# Fitting a minibinder to a carboxylesterase domain

A phenylalanine on a helix of the target lies beneath a cluster of greasy binder side chains in the starting model. Around it are more aromatic and aliphatic residues, along with polar groups and arginines. The target is a carboxylesterase type B domain-containing protein from Neoheterodontei, and the binder is a 64-residue miniprotein. Every structure here, and every gain, loss or tie, is a computational estimate, with nothing measured.

Target sequence: MYDQYDIPTNLDRFDGSMAIVDGYVVPEPPFEAFASGFKMDVPFLVGSAGQEMDGSKPPDDMGTWNKPDYERFVHQRLLTFSPHVADMALKLYPVTANTSARYQWASMVSDIRVNCGNNYLALVAARTLSSPVYRYVNTNRPSKPFGDGGGSIYPFHTHDVYAFFGSLNQYLSPLSASDTAFEQNMRNEVLSFVRTGHPKTAAWSSFPGSTGLISEVVRTVPEYHQPECEFFFANGLWPYSWRQ

Starting binder: MSSNVFLYLEDKETGRYLLVGLPDDHLEAIAKGDFENEEARRIFKNIKKFAKEHNFAIIIFEVR

Modelled complex:
Amino acid sequence: MYDQYDIPTNLDRFDGSMAIVDGYVVPEPPFEAFASGFKMDVPFLVGSAGQEMDGSKPPDDMGTWNKPDYERFVHQRLLTFSPHVADMALKLYPVTANTSARYQWASMVSDIRVNCGNNYLALVAARTLSSPVYRYVNTNRPSKPFGDGGGSIYPFHTHDVYAFFGSLNQYLSPLSASDTAFEQNMRNEVLSFVRTGHPKTAAWSSFPGSTGLISEVVRTVPEYHQPECEFFFANGLWPYSWRQ
Amino acid sequence: MSSNVFLYLEDKETGRYLLVGLPDDHLEAIAKGDFENEEARRIFKNIKKFAKEHNFAIIIFEVR
Repeated sequence: MYDQYDIPTNLDRFDGSMAIVDGYVVPEPPFEAFASGFKMDVPFLVGSAGQEMDGSKPPDDMGTWNKPDYERFVHQRLLTFSPHVADMALKLYPVTANTSARYQWASMVSDIRVNCGNNYLALVAARTLSSPVYRYVNTNRPSKPFGDGGGSIYPFHTHDVYAFFGSLNQYLSPLSASDTAFEQNMRNEVLSFVRTGHPKTAAWSSFPGSTGLISEVVRTVPEYHQPECEFFFANGLWPYSWRQ
Repeated sequence: MSSNVFLYLEDKETGRYLLVGLPDDHLEAIAKGDFENEEARRIFKNIKKFAKEHNFAIIIFEVR
């Protein structure tokens, strides 16, 4: 049984794509285009959300999980790869007094399925292009559950797209000041990149070594979840990233 | 997310492209012109408005 929106077992392959922005249209999956040299040397921007799969189809009882419930669920699924993968994932994504099972589940799923693939795409692009590469992560929490039926409470899949096109008010009306600021930041950073080849925030430099965290303010960090991504891909999780 | 349909915005001033990430059912509805999917209809209306306002061409592209 395949569940592309959950922590994978070794039976849950998926091949979706989440590339958000580039200066180039590719006729094949982006990783193969870069690896094969079938590319244009243009500035490249790629981004994802911190909790891509929140609000999709979480495990039915996740709202009631305590720490052992979370650990049992994750361990059971990742044990299908190896005990090492299962044990290490729980160390990298611990439930604590300040970090819920929902947050860690959504973060791990986002990293495995989307963020780590996008991070690796940015690395490959930076190695093969002479033009600059930029990476962002949407870290903005919506002001209330996004969508019908208890929706996402974290930055999720397409949240940045809705913000960019000024569509948040269709789901979050009325918008909070935070929602509005996020919408403006997403629009302004991406439009600046499209128009000038550089994001608007001057401190947001080219990847690697700089990643834009876009929320109600734009911050930069040296890297986003790179140890987690290196761990998963070194341990056979690459085929479970979307568009693999 | 596995769709043969891609939606791009081309900035007419610079020739740079934005690949617009949407759910597969939205992309398929937009490609077919099927506006029974109300969420796809709403977002595509906003995409068209944005493209006109900011001088983008909309490119719908099917691989195969």

That phenylalanine is the target's Phe165, initially touched by the binder's Leu9, Val20, Ile47 and Phe50. Substitutions are always in the binder, and each round applies several at once to the current lead. Residues numbered above 64 belong to the target, and lower numbers belong to the binder unless marked otherwise.

Round 1. With p.Phe6Trp, p.Glu39Leu and p.His54Glu, the design outperforms the start in silico. On the second helix, His54 offers only a backbone hydrogen bond to Arg195. Glu54 keeps that bond and adds salt bridges to Arg187 and Arg195, a natural use of an acid between basic side chains. Leu39 rests against Tyr171, which the glutamate only grazes, while position 6 has no lasting target contact either way. The pose also shifts, letting Glu13 pair with Arg195. Charge matching and better packing may both help, and all three substitutions enter the current lead.

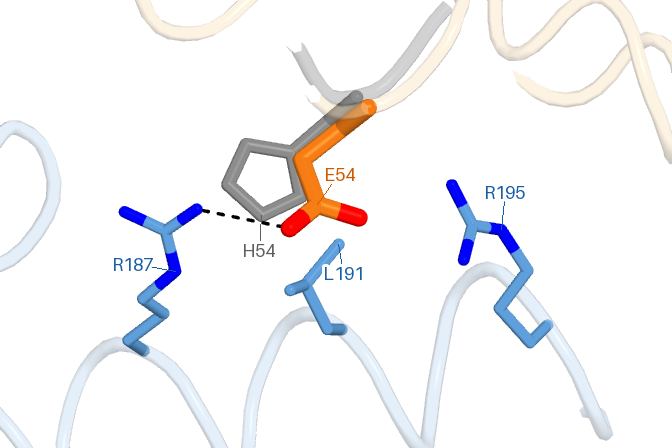
The binder's p.His54Glu beside Arg187, Leu191 and Arg195, with the old side chain gray, the new one orange and target residues blue. In every panel, a dashed line is a polar contact in that particular model; some don't hold up in repeat predictions, and the text doesn't count them.

Round 2. The combination of p.Met1Ile, p.Glu13Lys, p.Arg42Phe and p.Phe50Leu scores below the current lead. Reversing the charge at loop position 13 removes its salt bridge and packing with Arg195, a plausible cost. Phe42 still meets Gln170 and adds Ser167, though both are polar partners for an aromatic ring. Leu50 keeps the phenylalanine's contacts with Phe164, Phe165 and Arg187, and position 1 stays uninvolved. The set is dropped.

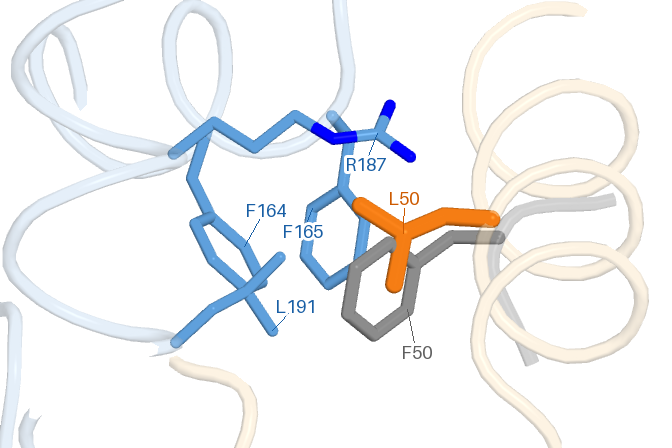
Binder substitution p.Phe50Leu with the target's Phe164, Phe165, Arg187 and Leu191.

Round 3. Next come p.Met1His, p.Leu18Ala and p.Leu39Met, and computed binding falls sharply. No reliable pose emerges, so only the old contacts offer clues. Leu18 projects from the second strand onto Phe164, Val190 and Val194, and alanine would probably leave a hollow in that hydrophobic patch. The exchange at position 39, against Tyr171, looks milder, and Met1 has no stable partner to lose. The current lead stays.

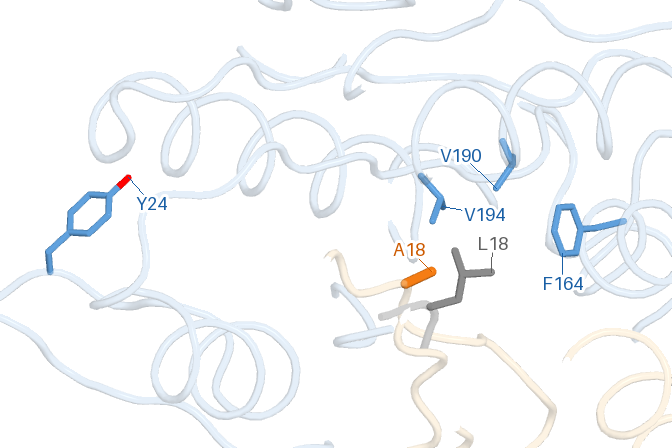
Binder substitution p.Leu18Ala near the target's Tyr24, Phe164, Val190 and Val194.

Round 4. A variant carrying p.Tyr8Ser, p.Ile43Pro and p.Asn46Phe underperforms badly in silico. The model cannot place it with confidence. In the current lead, Ile43 lies against Tyr162 and Asn46 hydrogen-bonds to Ser167, both from the second helix. Proline tends to disrupt helices, and a phenylalanine side chain cannot replace that hydrogen bond. Tyr8 has no consistent target contact, though it could matter to the fold. None is kept.

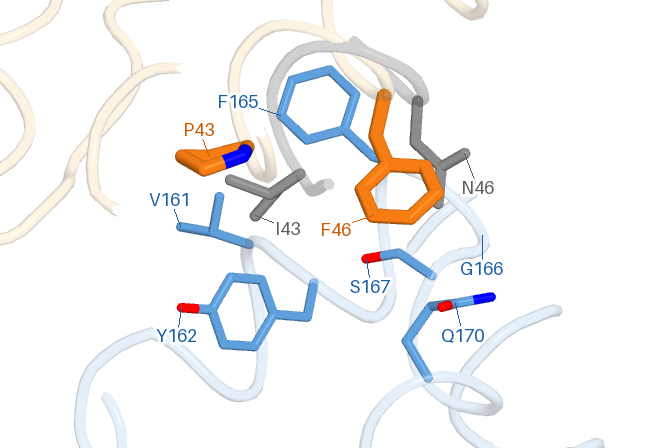
Binder substitutions p.Asn46Phe and p.Ile43Pro near the target's Tyr162, Phe165, Ser167 and Gln170.

Round 5. Together, p.Tyr8Val, p.Leu18Val, p.Ile47Tyr and p.Glu54Asp score far below the current lead. Again there is no trustworthy pose, and there are several suspects. Valine shortens the reach of position 18 toward its hydrophobic patch, tyrosine may crowd the spot where Ile47 meets Phe165, and aspartate holds its charge closer to the backbone than the glutamate that reaches Arg187 and Arg195. All four are discarded.

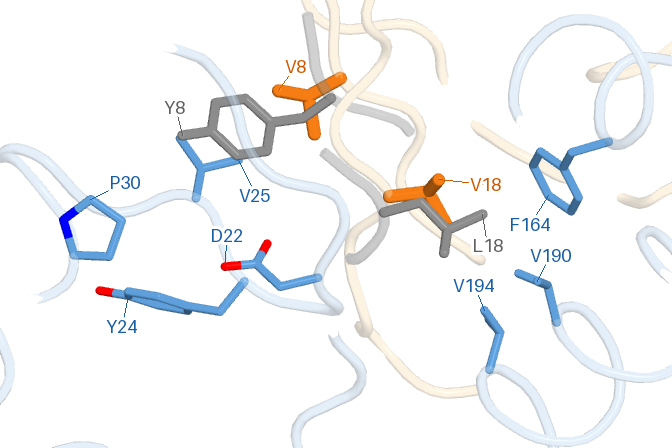
Binder substitutions p.Leu18Val and p.Tyr8Val with the target's Tyr24, Val25, Phe164, Val190 and Val194.

Round 6. After p.Val20Ala, p.Arg42Lys and p.Phe50Ile, computed binding goes down. Ala20 still touches Phe165 from its loop, with less surface to offer, and Lys42 keeps the contact with Gln170. Ile50 holds Phe165 and Arg187 but loses Phe164, perhaps because branching near the backbone limits its reach. Glu53 gains a salt bridge to Arg187 while Glu13 loses its bridge to Arg195. Thinner packing on the target's rings may explain the decline, and the current lead is unchanged.

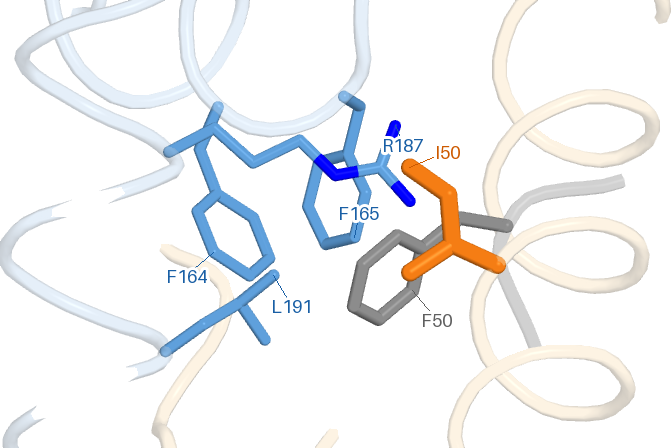
Binder substitution p.Phe50Ile with the target's Phe164, Phe165, Arg187 and Leu191.

Round 7. The substitutions p.Leu18Gln, p.Leu19Ile and p.Phe61His send computed binding steeply down. The placement becomes too uncertain to read. Glutamine would bring a polar amide into the greasy patch that Leu18 covers. Leu19 makes backbone hydrogen bonds with the target's Gly23 and Tyr24, which isoleucine could in principle keep. Phe61, on the third strand, has no regular target contact, so any effect there is likely indirect. Nothing carries forward.

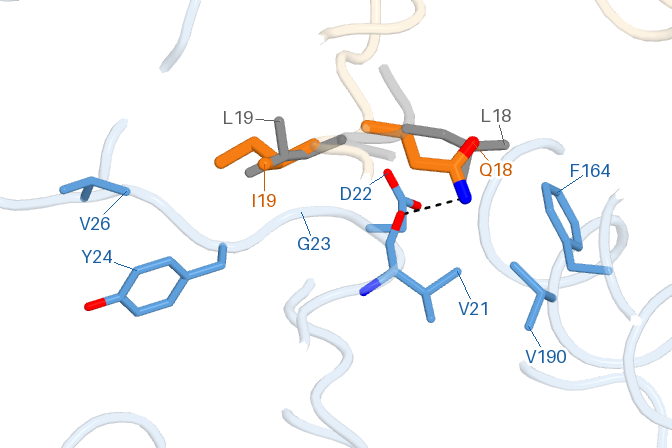
Binder substitutions p.Leu18Gln and p.Leu19Ile near the target's Gly23, Tyr24, Phe164 and Val190.

Round 8. Combining p.Leu18Met, p.Val20Ala and p.Glu53Asp gives a design that underperforms in silico. Met18 retains Phe164 and Val194 but misses Val190, Ala20 stays on Phe165, and Asp53 gives up a faint contact with Arg187. The pose moves, costing the Glu13 salt bridge to Arg195 and the hydrogen bond from Thr14 to the Val194 backbone. Altered hydrophobic packing may be loosening that neighboring loop. The variant is set aside.

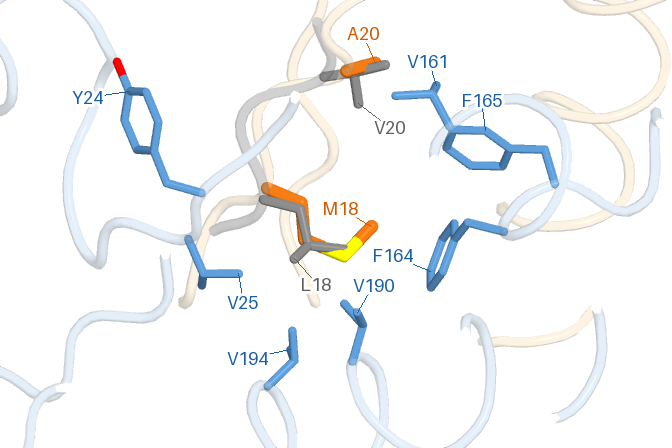
Binder substitutions p.Leu18Met and p.Val20Ala with the target's Phe164, Phe165, Val190 and Val194.

Round 9. With p.Arg16Met, p.Leu19Tyr and p.Leu39Asn, the design scores above the current lead. On the second strand, Met16 gives up the arginine's hydrogen bond to the Val194 backbone but packs against Val194 and the target's Val25, both suitably nonpolar. Tyr19 trades backbone hydrogen bonds for packing on the target's Ile20 and Tyr24. Asn39 stays against Tyr171 and adds hydrogen bonds to it and Asp148, plus a backbone bond with Gln170. His26 also finds Tyr162, although Leu18 slips off Val194. An amide seems well suited to this polar rim, but the credit cannot be divided. All three join the current lead.

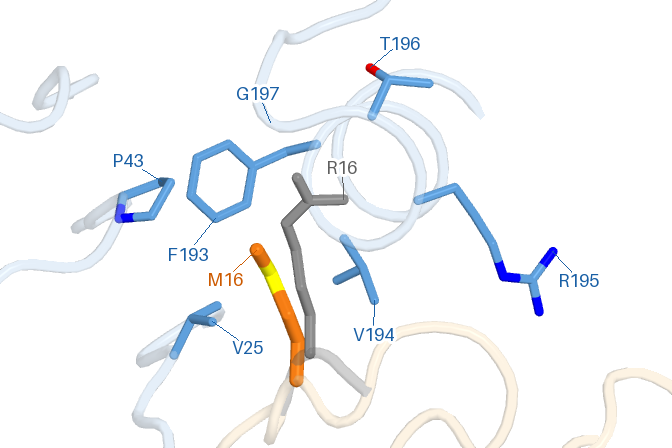
Binder substitution p.Arg16Met near the target's Val25, Phe193, Val194 and Arg195.

Round 10. The set p.Arg42Ser, p.Phe50Glu and p.Val63Glu scores well below the current lead. Ser42 hydrogen-bonds to Gln170 and Glu50 forms a salt bridge with Arg187, both attractive on paper. Yet position 50 loses Phe164 and now holds a charge against Phe165, where shedding water is probably costly. Ile43 also loses a backbone bond to Gln170, while position 63 stays off the interface. The set is rejected.

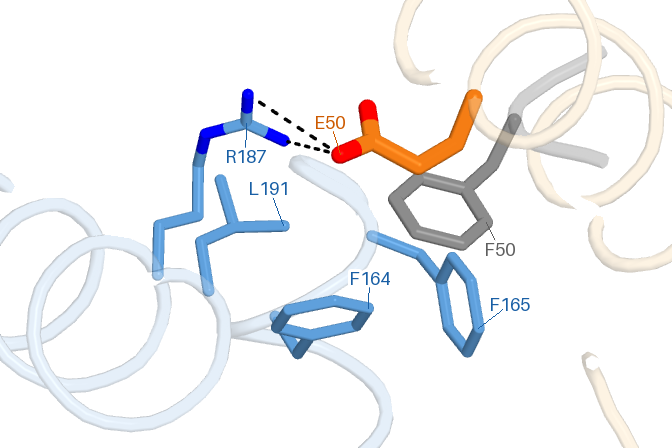
Binder substitution p.Phe50Glu with the target's Phe164, Phe165, Arg187 and Leu191.

Round 11. Computed binding drops when p.Met1Lys, p.Leu18Met and p.Phe50Leu are made together. Met18 touches Val190 as well as Phe164, while Leu50 keeps Phe164 and Phe165 but lets go of Arg187. Lys1 only brushes the target. Elsewhere, Glu54 gains Leu191, but Tyr8 and Met16 lose the target's Pro30 and Val25, respectively. These mixed changes give no clear explanation, and the current lead stands.

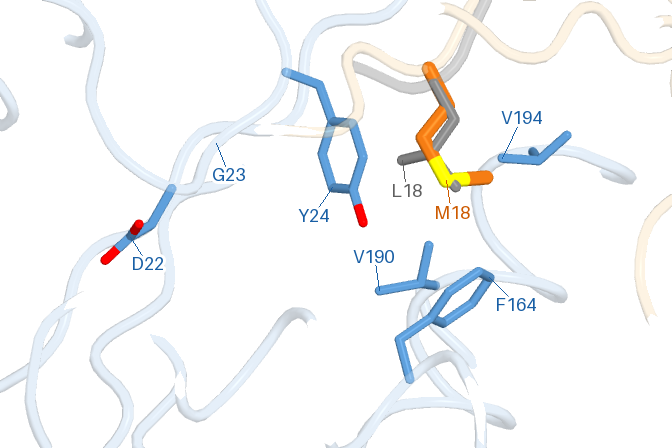
Binder substitution p.Leu18Met near the target's Tyr24, Phe164, Val190 and Val194.

Round 12. Introducing p.Leu18Ile, p.Arg42Pro and p.Phe56Tyr makes the design underperform by a wide margin in silico. Ile18 reaches both Phe164 and Val194, so it shows no obvious loss. Pro42 still meets Gln170 but may distort the helix, as nearby Asn39 and Ile43 lose hydrogen bonds to Tyr171 and Gln170. On the third strand, Phe56 sits against Leu191 and Val194, whereas Tyr56 only skims them, perhaps because its hydroxyl fits poorly there. None is retained.

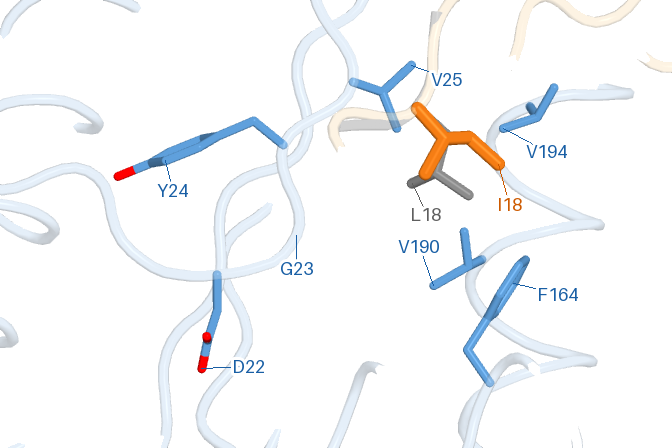
Binder substitution p.Leu18Ile near the target's Tyr24, Phe164, Val190 and Val194.

Round 13. With p.Asp11His, p.His26Gln, p.Arg42Lys and p.Phe50Leu, computed binding goes up. Gln26, on the first helix, hydrogen-bonds to Tyr171 as well as Tyr162, a good match between an amide and tyrosine hydroxyls. His11 keeps Val194 but surrenders the aspartate's salt bridge to Arg195. Lys42 and Leu50 preserve their predecessors' contacts. Leu18 regains Val194, Ile43 adds Phe165 and Glu54 adds Leu191, though Pro23 leaves Thr158 and Glu54 loses its backbone bond to Arg195. Lys42 and Leu50 also appear in losing rounds, so they may be simply tolerated or depend on their company. All four pass into the current lead.

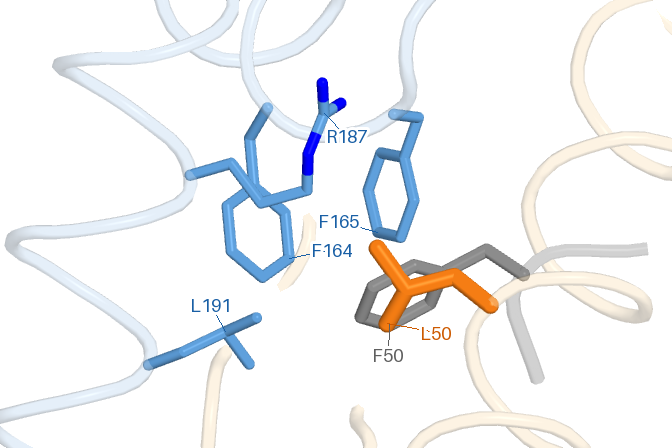
Binder substitution p.Phe50Leu with the target's Phe164, Phe165, Arg187 and Leu191.

Round 14. A design bearing p.Ser3Glu, p.Tyr17Ala, p.Tyr19Phe and p.Asn46Glu scores below the current lead. Glu46 stays against Phe165 but switches its hydrogen bond from Ser167 to Gln170. The pose shifts, and Asn39 loses its backbone bond with Gln170, suggesting that the longer, charged side chain unsettles the rim. Position 19 makes only glancing contact before and after, and positions 3 and 17 make none that persists. These are left behind.

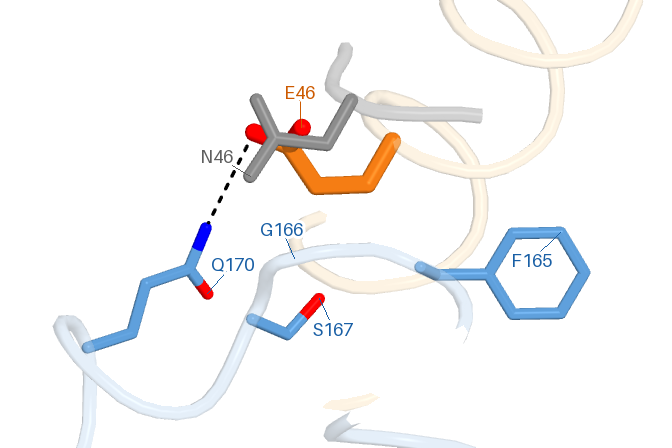
Binder substitution p.Asn46Glu with the target's Phe165, Gly166, Ser167 and Gln170.

Round 15. Under p.Tyr19Phe, p.Ile43Val and p.Asn46Gly, computed binding declines. Val43 keeps Tyr162 but no longer reaches Phe165. Gly46 hardly meets Phe165 and has no side chain to bond with Ser167, while Phe19 loses a slight contact with the target's Tyr24. The shifted pose brings new hydrogen bonds from Asn39 and Lys42, which apparently do not make up for the reduced cover on Phe165. The current lead holds.

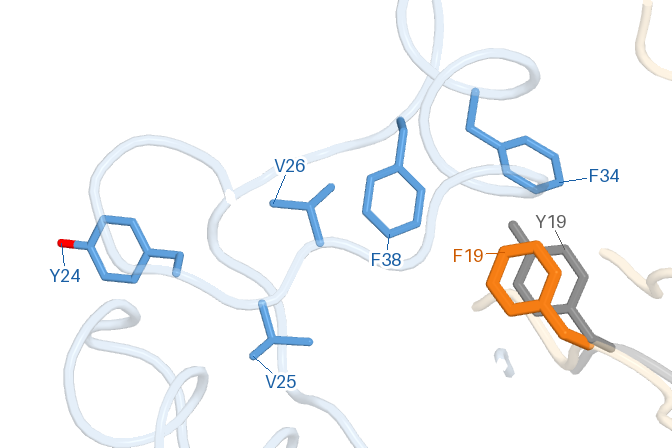
Binder substitution p.Tyr19Phe near the target's Tyr24, Val25, Phe34 and Phe38.

Round 16. The trio p.Val20Leu, p.Leu50Phe and p.Glu54Phe underperforms heavily in silico. Leu20 adds Val161 and Phe50 adds Leu191, so packing actually spreads. Phe54 lies against Arg187 and Leu191 but cannot form the glutamate's salt bridge to Arg195. Losing that charge partner is a plausible cause, as is crowding from three enlarged side chains. The variant is not adopted.

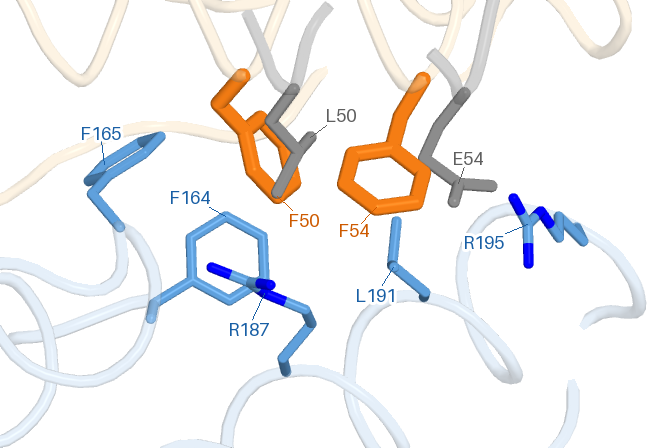
Binder substitutions p.Leu50Phe and p.Glu54Phe with the target's Phe164, Phe165, Arg187, Leu191 and Arg195.

The best design is the one from round 13, which scores far above the start and has a confidently predicted interface. It carries p.Phe6Trp, p.Asp11His, p.Arg16Met, p.Leu19Tyr, p.His26Gln, p.Glu39Asn, p.Arg42Lys, p.Phe50Leu and p.His54Glu.

Final binder: MSSNVWLYLEHKETGMYLYVGLPDDQLEAIAKGDFENENARKIFKNIKKLAKEENFAIIIFEVR

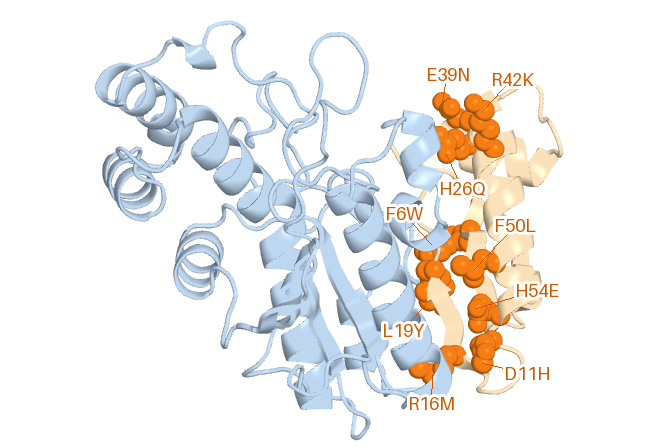
The whole final complex, with the target pale blue, the binder pale orange and side chains that differ from the start shown as orange spheres.

No substitution is tested alone, so the lessons are inferences. The predictions favor a hydrophobic center, with Leu9, Val20, Ile43, Ile47 and leucine or phenylalanine at 50 around the target's Phe165. Leu18 covers Phe164, Val190 and Val194, and every variant replacing it scores lower. Met16 and Phe56 extend the nonpolar cover around Val194.

At the edges, the predictions favor matched polar groups: glutamate at 54 for Arg195, Thr14 for the Val194 backbone, and amides at 26, 39 and 46 for Tyr162, Tyr171, Gln170 and Ser167. They argue against proline in the second helix, a charge at 50, smaller side chains over the target's phenylalanines, and added bulk at the expense of the salt bridge at 54.